Designing a minibinder against a Kluyveromyces glutaredoxin-like protein

The target is a glutaredoxin-like protein from the yeast Kluyveromyces, and the binder is a helical miniprotein of 85 residues.

Target sequence: MFRNIRKFHSSKILYNISDVQLTLFSKQQCGLCDTAKSVMDQVLQKPDFKDCKYKVVDIMDPENKQWFDKYCFDVPVLHAHNIDNASEGKVEKLFHRFDEKKVQDLVVKIK

Starting binder: MSKKLEEVLREVAEEMKERLRDNIEVVKSAKSEEELKEKYKMALAPFLENYLEEVGVDDEEIFEKYLEILLKEIEKFVKELLAQQ

Backbone model:
Amino acid sequence: MFRNIRKFHSSKILYNISDVQLTLFSKQQCGLCDTAKSVMDQVLQKPDFKDCKYKVVDIMDPENKQWFDKYCFDVPVLHAHNIDNASEGKVEKLFHRFDEKKVQDLVVKIK
Amino acid sequence: MSKKLEEVLREVAEEMKERLRDNIEVVKSAKSEEELKEKYKMALAPFLENYLEEVGVDDEEIFEKYLEILLKEIEKFVKELLAQQ
Repeated sequence: MFRNIRKFHSSKILYNISDVQLTLFSKQQCGLCDTAKSVMDQVLQKPDFKDCKYKVVDIMDPENKQWFDKYCFDVPVLHAHNIDNASEGKVEKLFHRFDEKKVQDLVVKIK
Repeated sequence: MSKKLEEVLREVAEEMKERLRDNIEVVKSAKSEEELKEKYKMALAPFLENYLEEVGVDDEEIFEKYLEILLKEIEKFVKELLAQQ
């Protein structure tokens, strides 16, 4: 009985990419950050991922002091979470070096 | 091989030292040694995880041992870096 509901429910929920927020924490004059931005551009050009929400946060901007305090030794850092749930325990993260596959796998985990 | 594991410690330490030098104003302006240590410990953990993954090591005891070694080395480096001011 409920097995059909699980199959239907699973396939529909897992593919709602537009509910994913991606946030790249970055700074100027950062080679790894430039590489990460290029990786993000490549991922977001692909049809399956183009509708993800995406923003870049400059940790050196004074308004972003909480992120500077957290990630000044770590940039680039990528966060992924569901736009409806930004609680810290629900945020998936990549640090320092990551390629297209790692980013895509991260997004799929959110679904 | 064992050379890969020794290289992990060297590479993680070198990268962390480079980031500390690039952010010397953060190091100089830290409110306490404990606050600063929490920041670079937070950074060291994912650095170490990434490098151990590259050499195929997934062993919690090795991770913890190496993290402690790195923390001691980075703490010494920070003290030396600040003494140069």

The site spans a helical stretch of the target carrying Lys65, Phe68, Asp69 and Lys70, the loop from Cys72 to Val75, and a patch formed by Phe95, His96 and Arg97. All structures and outcomes described here come from computation, with no experimental testing. Each candidate is compared with the parent sequence, meaning the best design so far.

M16I+A43V is predicted to bind far more weakly. The binder's Met16, in helix 1, and Ala43, in helix 3, both rest against the target's Phe73. The candidate has no reliable modelled pose, so it is only an inference that branched side chains crowd this ring.

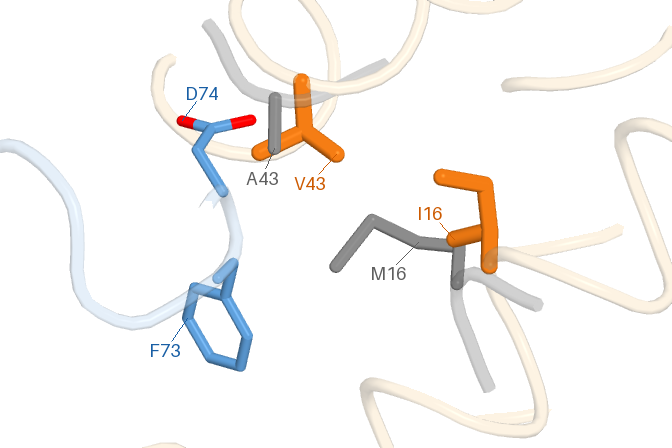
M16I and A43V near the target's Phe73 and Asp74, with old side chains in gray, new ones in orange and target residues in blue. In every panel, a dashed line is a polar contact in that particular model; only those that persist from model to model count as bonds in the text.

E15R+N23V brings a large predicted loss, again without a dependable pose. In the parent sequence, Glu15 in helix 1 pairs with the target's Arg97, and the loop residue Asn23 touches Phe73. Arginine at 15 could turn attraction into repulsion, though valine may contribute too.

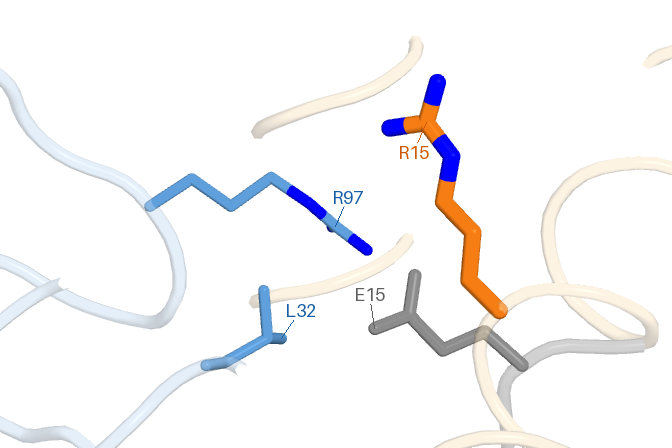
E15R overlaid on the parent pose, beside the target's Leu32 and Arg97.

K39R+F47V, both in helix 3, is predicted to be harmful. Arginine keeps lysine's salt bridge to the target's Asp69 and its packing on Phe73, but sits near the target's positive Lys65. Valine still touches His96, with less surface to offer than phenylalanine. Either could explain the loss.

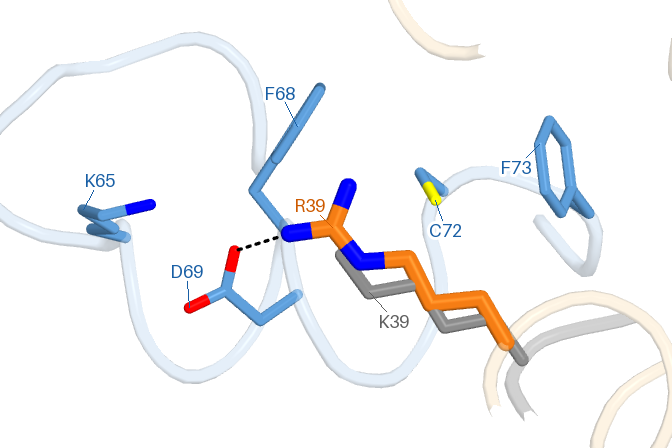
K39R among the target's Lys65, Phe68, Asp69, Cys72 and Phe73.

A43H+N50L is predicted to bind more weakly. His43 adds a hydrogen bond to the target's Asp74, but the binder's Met16, Leu36 and Tyr40 lose contact with Phe73, suggesting that the larger side chain disturbs the fit. Further along helix 3, Leu50 cannot make asparagine's hydrogen bonds to His96 and the Phe95 backbone.

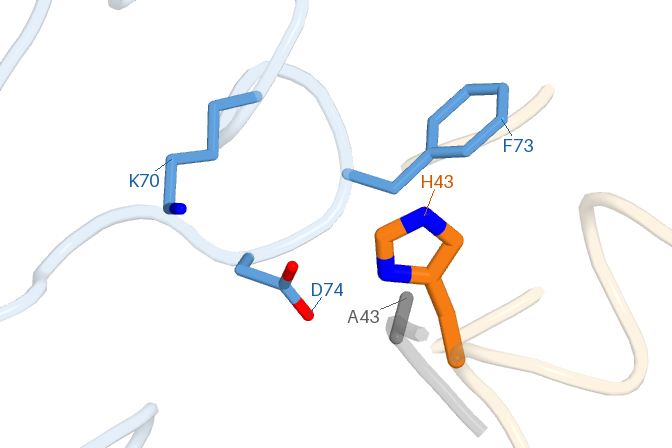
A43H with the target's Lys70, Phe73 and Asp74.

For E15D+K39V, the prediction is a heavy loss, and the binder cannot be placed with confidence. Aspartate keeps the charge at 15 but may be too short to reach the target's Arg97, while valine gives up the charge that pairs Lys39 with Asp69.

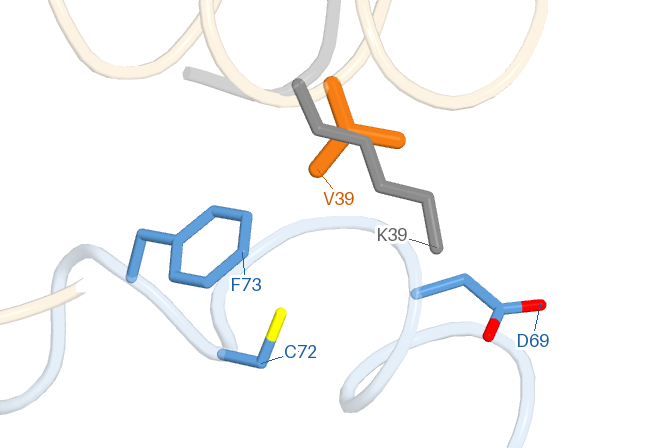
K39V facing the target's Asp69, Cys72 and Phe73.

V26I+N50E is predicted to bind much more tightly and becomes the parent sequence. In helix 2, isoleucine retains valine's contacts with the target's Phe68, Cys72 and Phe73 and also reaches Met60. Glu50 loses the bond to the Phe95 backbone but still hydrogen bonds to His96 and now lies against it. The binder's Val27 gains Phe73, and Lys39 gains Phe68 and Cys72. Fuller hydrophobic packing is a plausible cause, though neither substitution is tried alone.

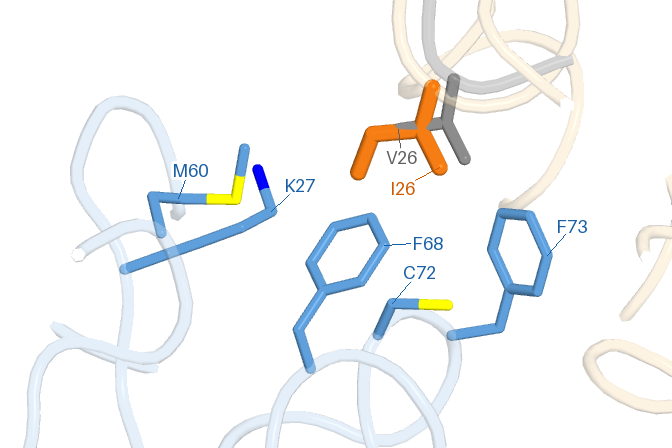
V26I with the old binder overlaid on the new pose, near the target's Met60, Phe68, Cys72 and Phe73.

E15K+E50S is predicted to be severely damaging and yields no trustworthy pose. Lysine would bring a positive charge toward the target's Arg97, and serine may fall short of His96, which Glu50 reaches.

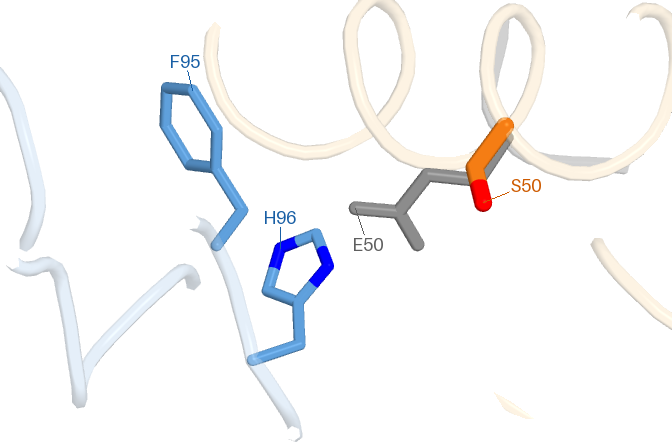
E50S overlaid on the parent pose, beside the target's Phe95 and His96.

A large predicted loss follows V27R+K39G, with no clear binding arrangement. Arginine puts a charge where Val27, in helix 2, meets the target's Phe73. Glycine removes the side chain that spans Phe68, Asp69, Cys72 and Phe73, and may also loosen helix 3.

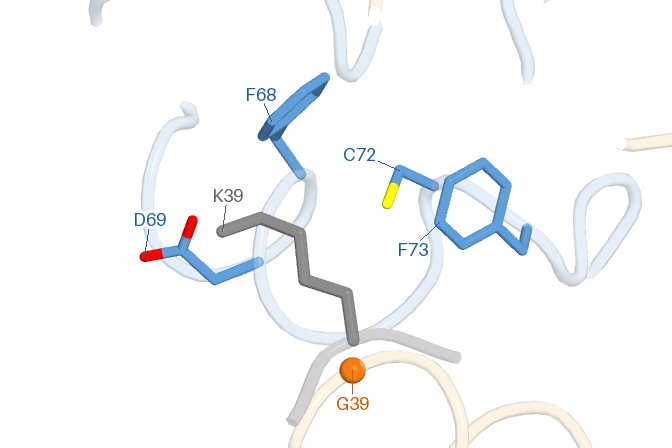
K39G overlaid on the parent pose, opposite the target's Phe68, Asp69, Cys72 and Phe73.

I26V+E50G is predicted to bind more weakly. The restored valine holds the target's Phe68 and Phe73 but loses Met60 and Cys72, and glycine forfeits the hydrogen bond to His96. The binder's Val27 also slips off Phe73, and Lys39 off Phe68, consistent with isoleucine supporting the packing around it.

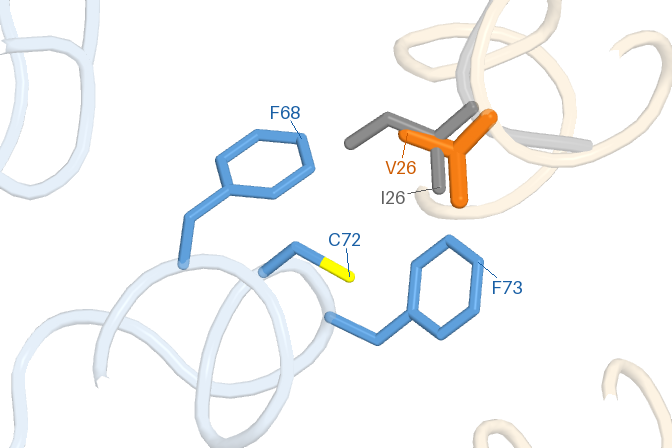
I26V with the old binder overlaid on the new pose, near the target's Phe68, Cys72 and Phe73.

I26A+F47W is predicted to be very harmful. Alanine keeps only the target's Phe68 and Phe73, and the binder's Met42 leaves Lys70. Trp47 adds a hydrogen bond to His96, and Glu50 finds a salt bridge with Arg97, but these apparently cannot make up for the thinner packing.

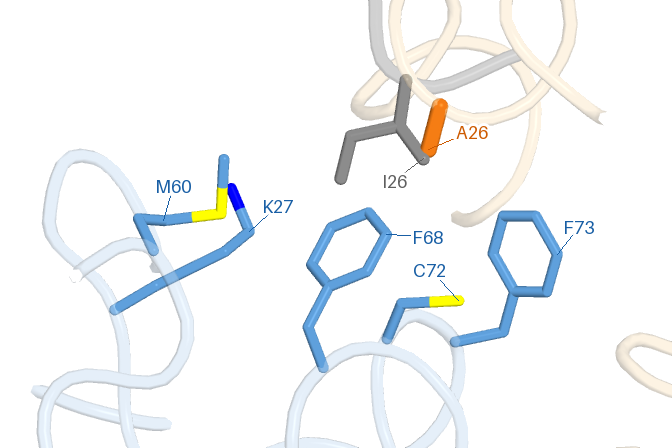
I26A near the target's Met60, Phe68, Cys72 and Phe73.

With I26K+L36V, predicted binding is much weaker. Lys26 forms a salt bridge with the target's Asp69, but approaches the like-charged Lys65 and abandons Met60, Cys72 and Phe73. Shortening Leu36, in helix 3, leaves it only grazing Phe73. Charge seems a poor exchange for nonpolar contact here.

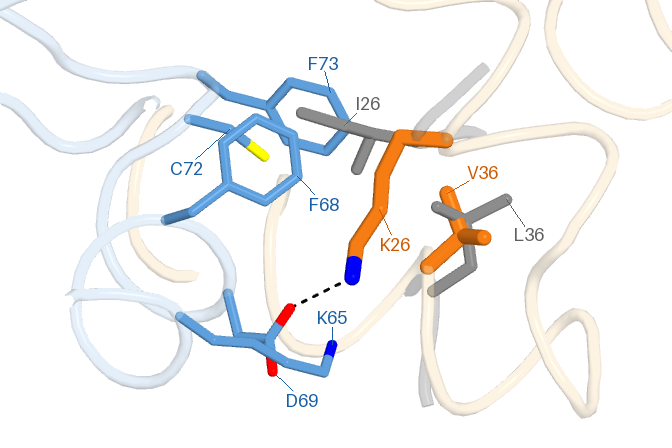
I26K and L36V with the old binder overlaid on the new pose, near the target's Lys65, Phe68, Asp69 and Phe73.

M16L+K39W is predicted to be advantageous and is carried forward. Tryptophan covers the same target residues as lysine, Phe68, Asp69, Cys72 and Phe73, and replaces the Asp69 salt bridge with a hydrogen bond. Its broad ring probably suits this aromatic patch while still offering a polar NH. The binder's Glu35 gains a salt bridge to Lys65, whereas Leu16 hardly meets Phe73. The gain belongs to the pair, although the contacts point toward tryptophan.

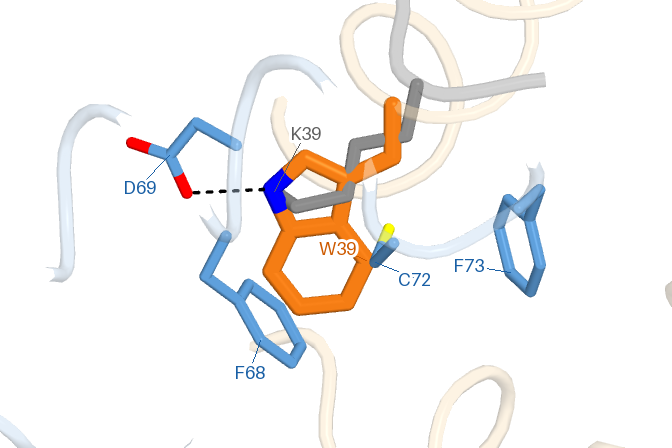
K39W against the target's Phe68, Asp69, Cys72 and Phe73.

L20N+E50K is predicted to bind far more weakly, and its pose is unresolved. Asparagine puts a polar group where Leu20, in helix 1, contacts the target's Phe73. Lysine reverses the charge of the residue bonded to His96, close to the positive Arg97. Both are plausible liabilities.

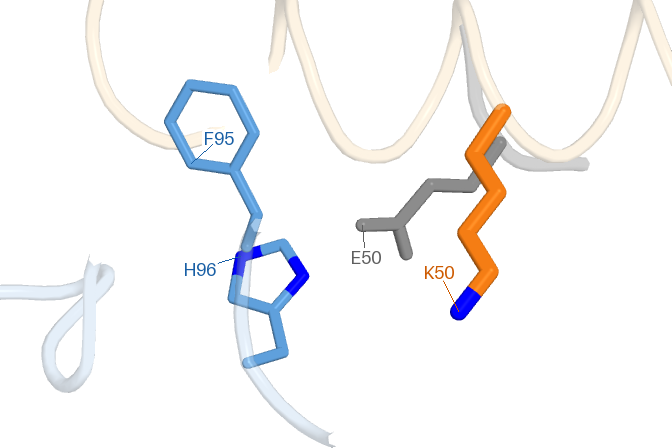
E50K overlaid on the parent pose, beside the target's Phe95 and His96.

R19E+F47R produces a steep predicted loss. From helix 1, Arg19 hydrogen bonds to the target's backbone at Phe73, Asp74 and Val75, whereas glutamate merely touches Phe73. Arg47 bonds to the Phe73 backbone and His96 and pairs with Asp74, yet the binder's Glu15 loses Arg97 and Glu50 loses its bond to His96. Relocating the arginine does not appear to replace the original network.

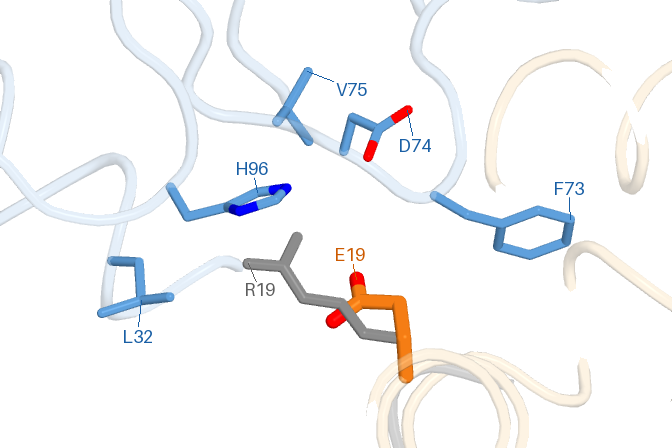
R19E near the target's Phe73, Asp74, Val75 and His96.

M42Q+P46L, both in helix 3, is predicted to be tolerated, with essentially no change, so the parent sequence stays. Glutamine keeps methionine's contact with the target's Lys70 and bonds to the Asp69 backbone. Leucine keeps proline's contact with Phe95 and adds Asp74. The contacts do not explain why these additions bring no benefit.

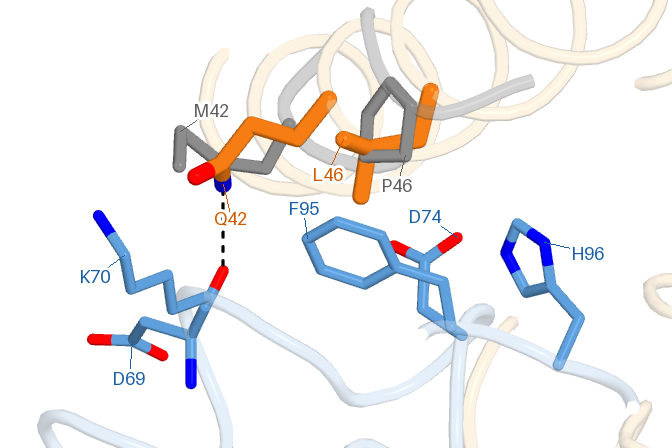
M42Q and P46L near the target's Asp69, Lys70, Asp74 and Phe95.

A43H+F47D is predicted to be highly damaging, leaving no credible pose. Histidine again adds bulk where Ala43 meets the target's Phe73. Aspartate removes the ring that lies on His96 and may be repelled by Asp74.

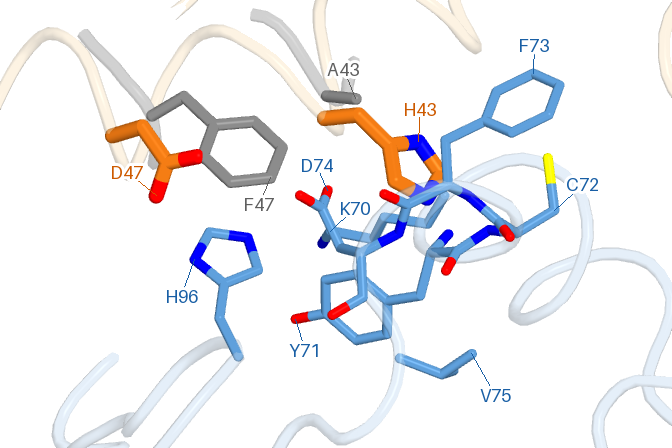
A43H and F47D overlaid on the parent pose, near the target's Phe73, Asp74 and His96.

M42N+P46N gives a predicted gain and becomes the parent sequence. Asn42 trades packing on the target's Lys70 for a hydrogen bond to the Asp69 backbone. Asn46 keeps Phe95 and both touches and hydrogen bonds to Asp74. Since glutamine and leucine make similar contacts apart from that last bond, it may be what matters, though position 42 differs as well.

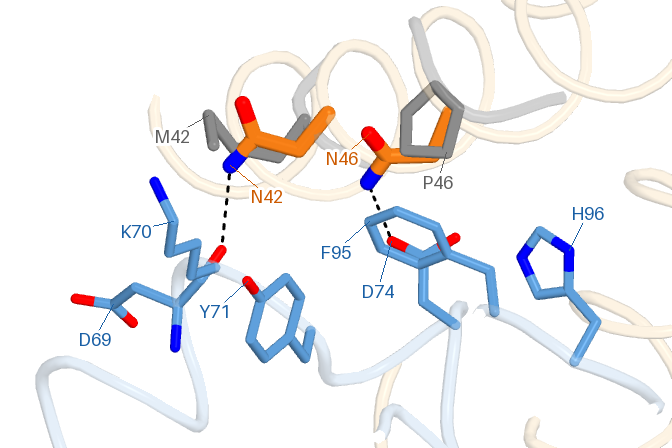
M42N and P46N near the target's Asp69, Lys70, Asp74 and Phe95.

L16F+F47W is predicted to bind more weakly. Phe16 improves on leucine's marginal contact with the target's Phe73, and Trp47 keeps its packing on His96 while bonding to it and to the Phe73 backbone. However, the binder's Arg19 loses its bond to the Asp74 backbone. The larger rings may displace it, but the contacts leave the cause uncertain.

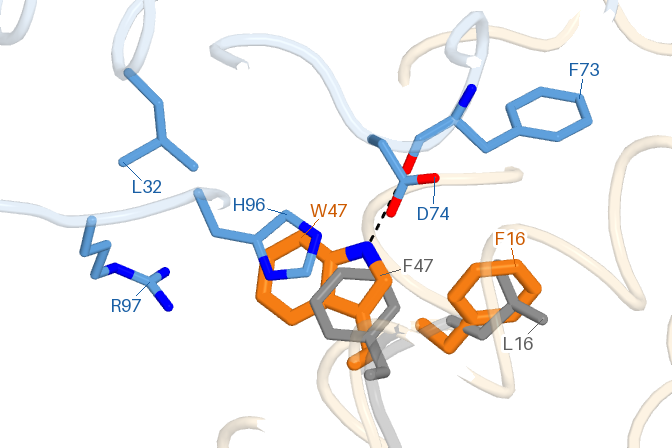
L16F and F47W near the target's Phe73, Asp74, His96 and Arg97.

The best design carries M16L+V26I+K39W+M42N+P46N+N50E. It is predicted to bind much more tightly than the starting binder, with a confidently modelled interface.

Final binder: MSKKLEEVLREVAEELKERLRDNIEIVKSAKSEEELKEWYKNALANFLEEYLEEVGVDDEEIFEKYLEILLKEIEKFVKELLAQQ

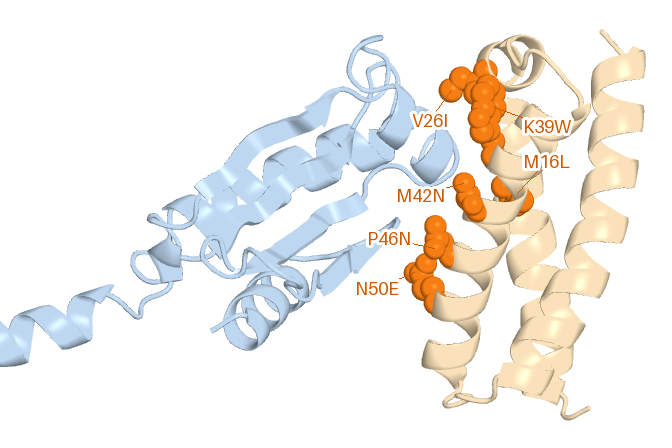
The final complex, with the target in pale blue, the binder in pale orange and side chains that differ from the start as orange spheres.

The predictions favor a binder that encloses the target's Phe73, using Leu20, Asn23, Val27, Leu36, Tyr40 and a small Ala43, with isoleucine at 26 and tryptophan at 39 extending the packing over Phe68 and Cys72. Around this core, they favor Arg19 for the backbone of the Phe73 loop, Glu15 for Arg97, and Phe47 and Glu50 for His96. Asparagines at 42 and 46 supply hydrogen bonds to the Asp69 backbone and to Asp74.

Because the substitutions come in pairs, advice on any one position is provisional. The predictions argue against positive charge at 15 or 50, smaller or charged residues at 26, small ones at 39, extra bulk at 43, and replacing Arg19 or Phe47. They also discourage adding a hydrogen bond or salt bridge at the expense of packing around the target's Phe73.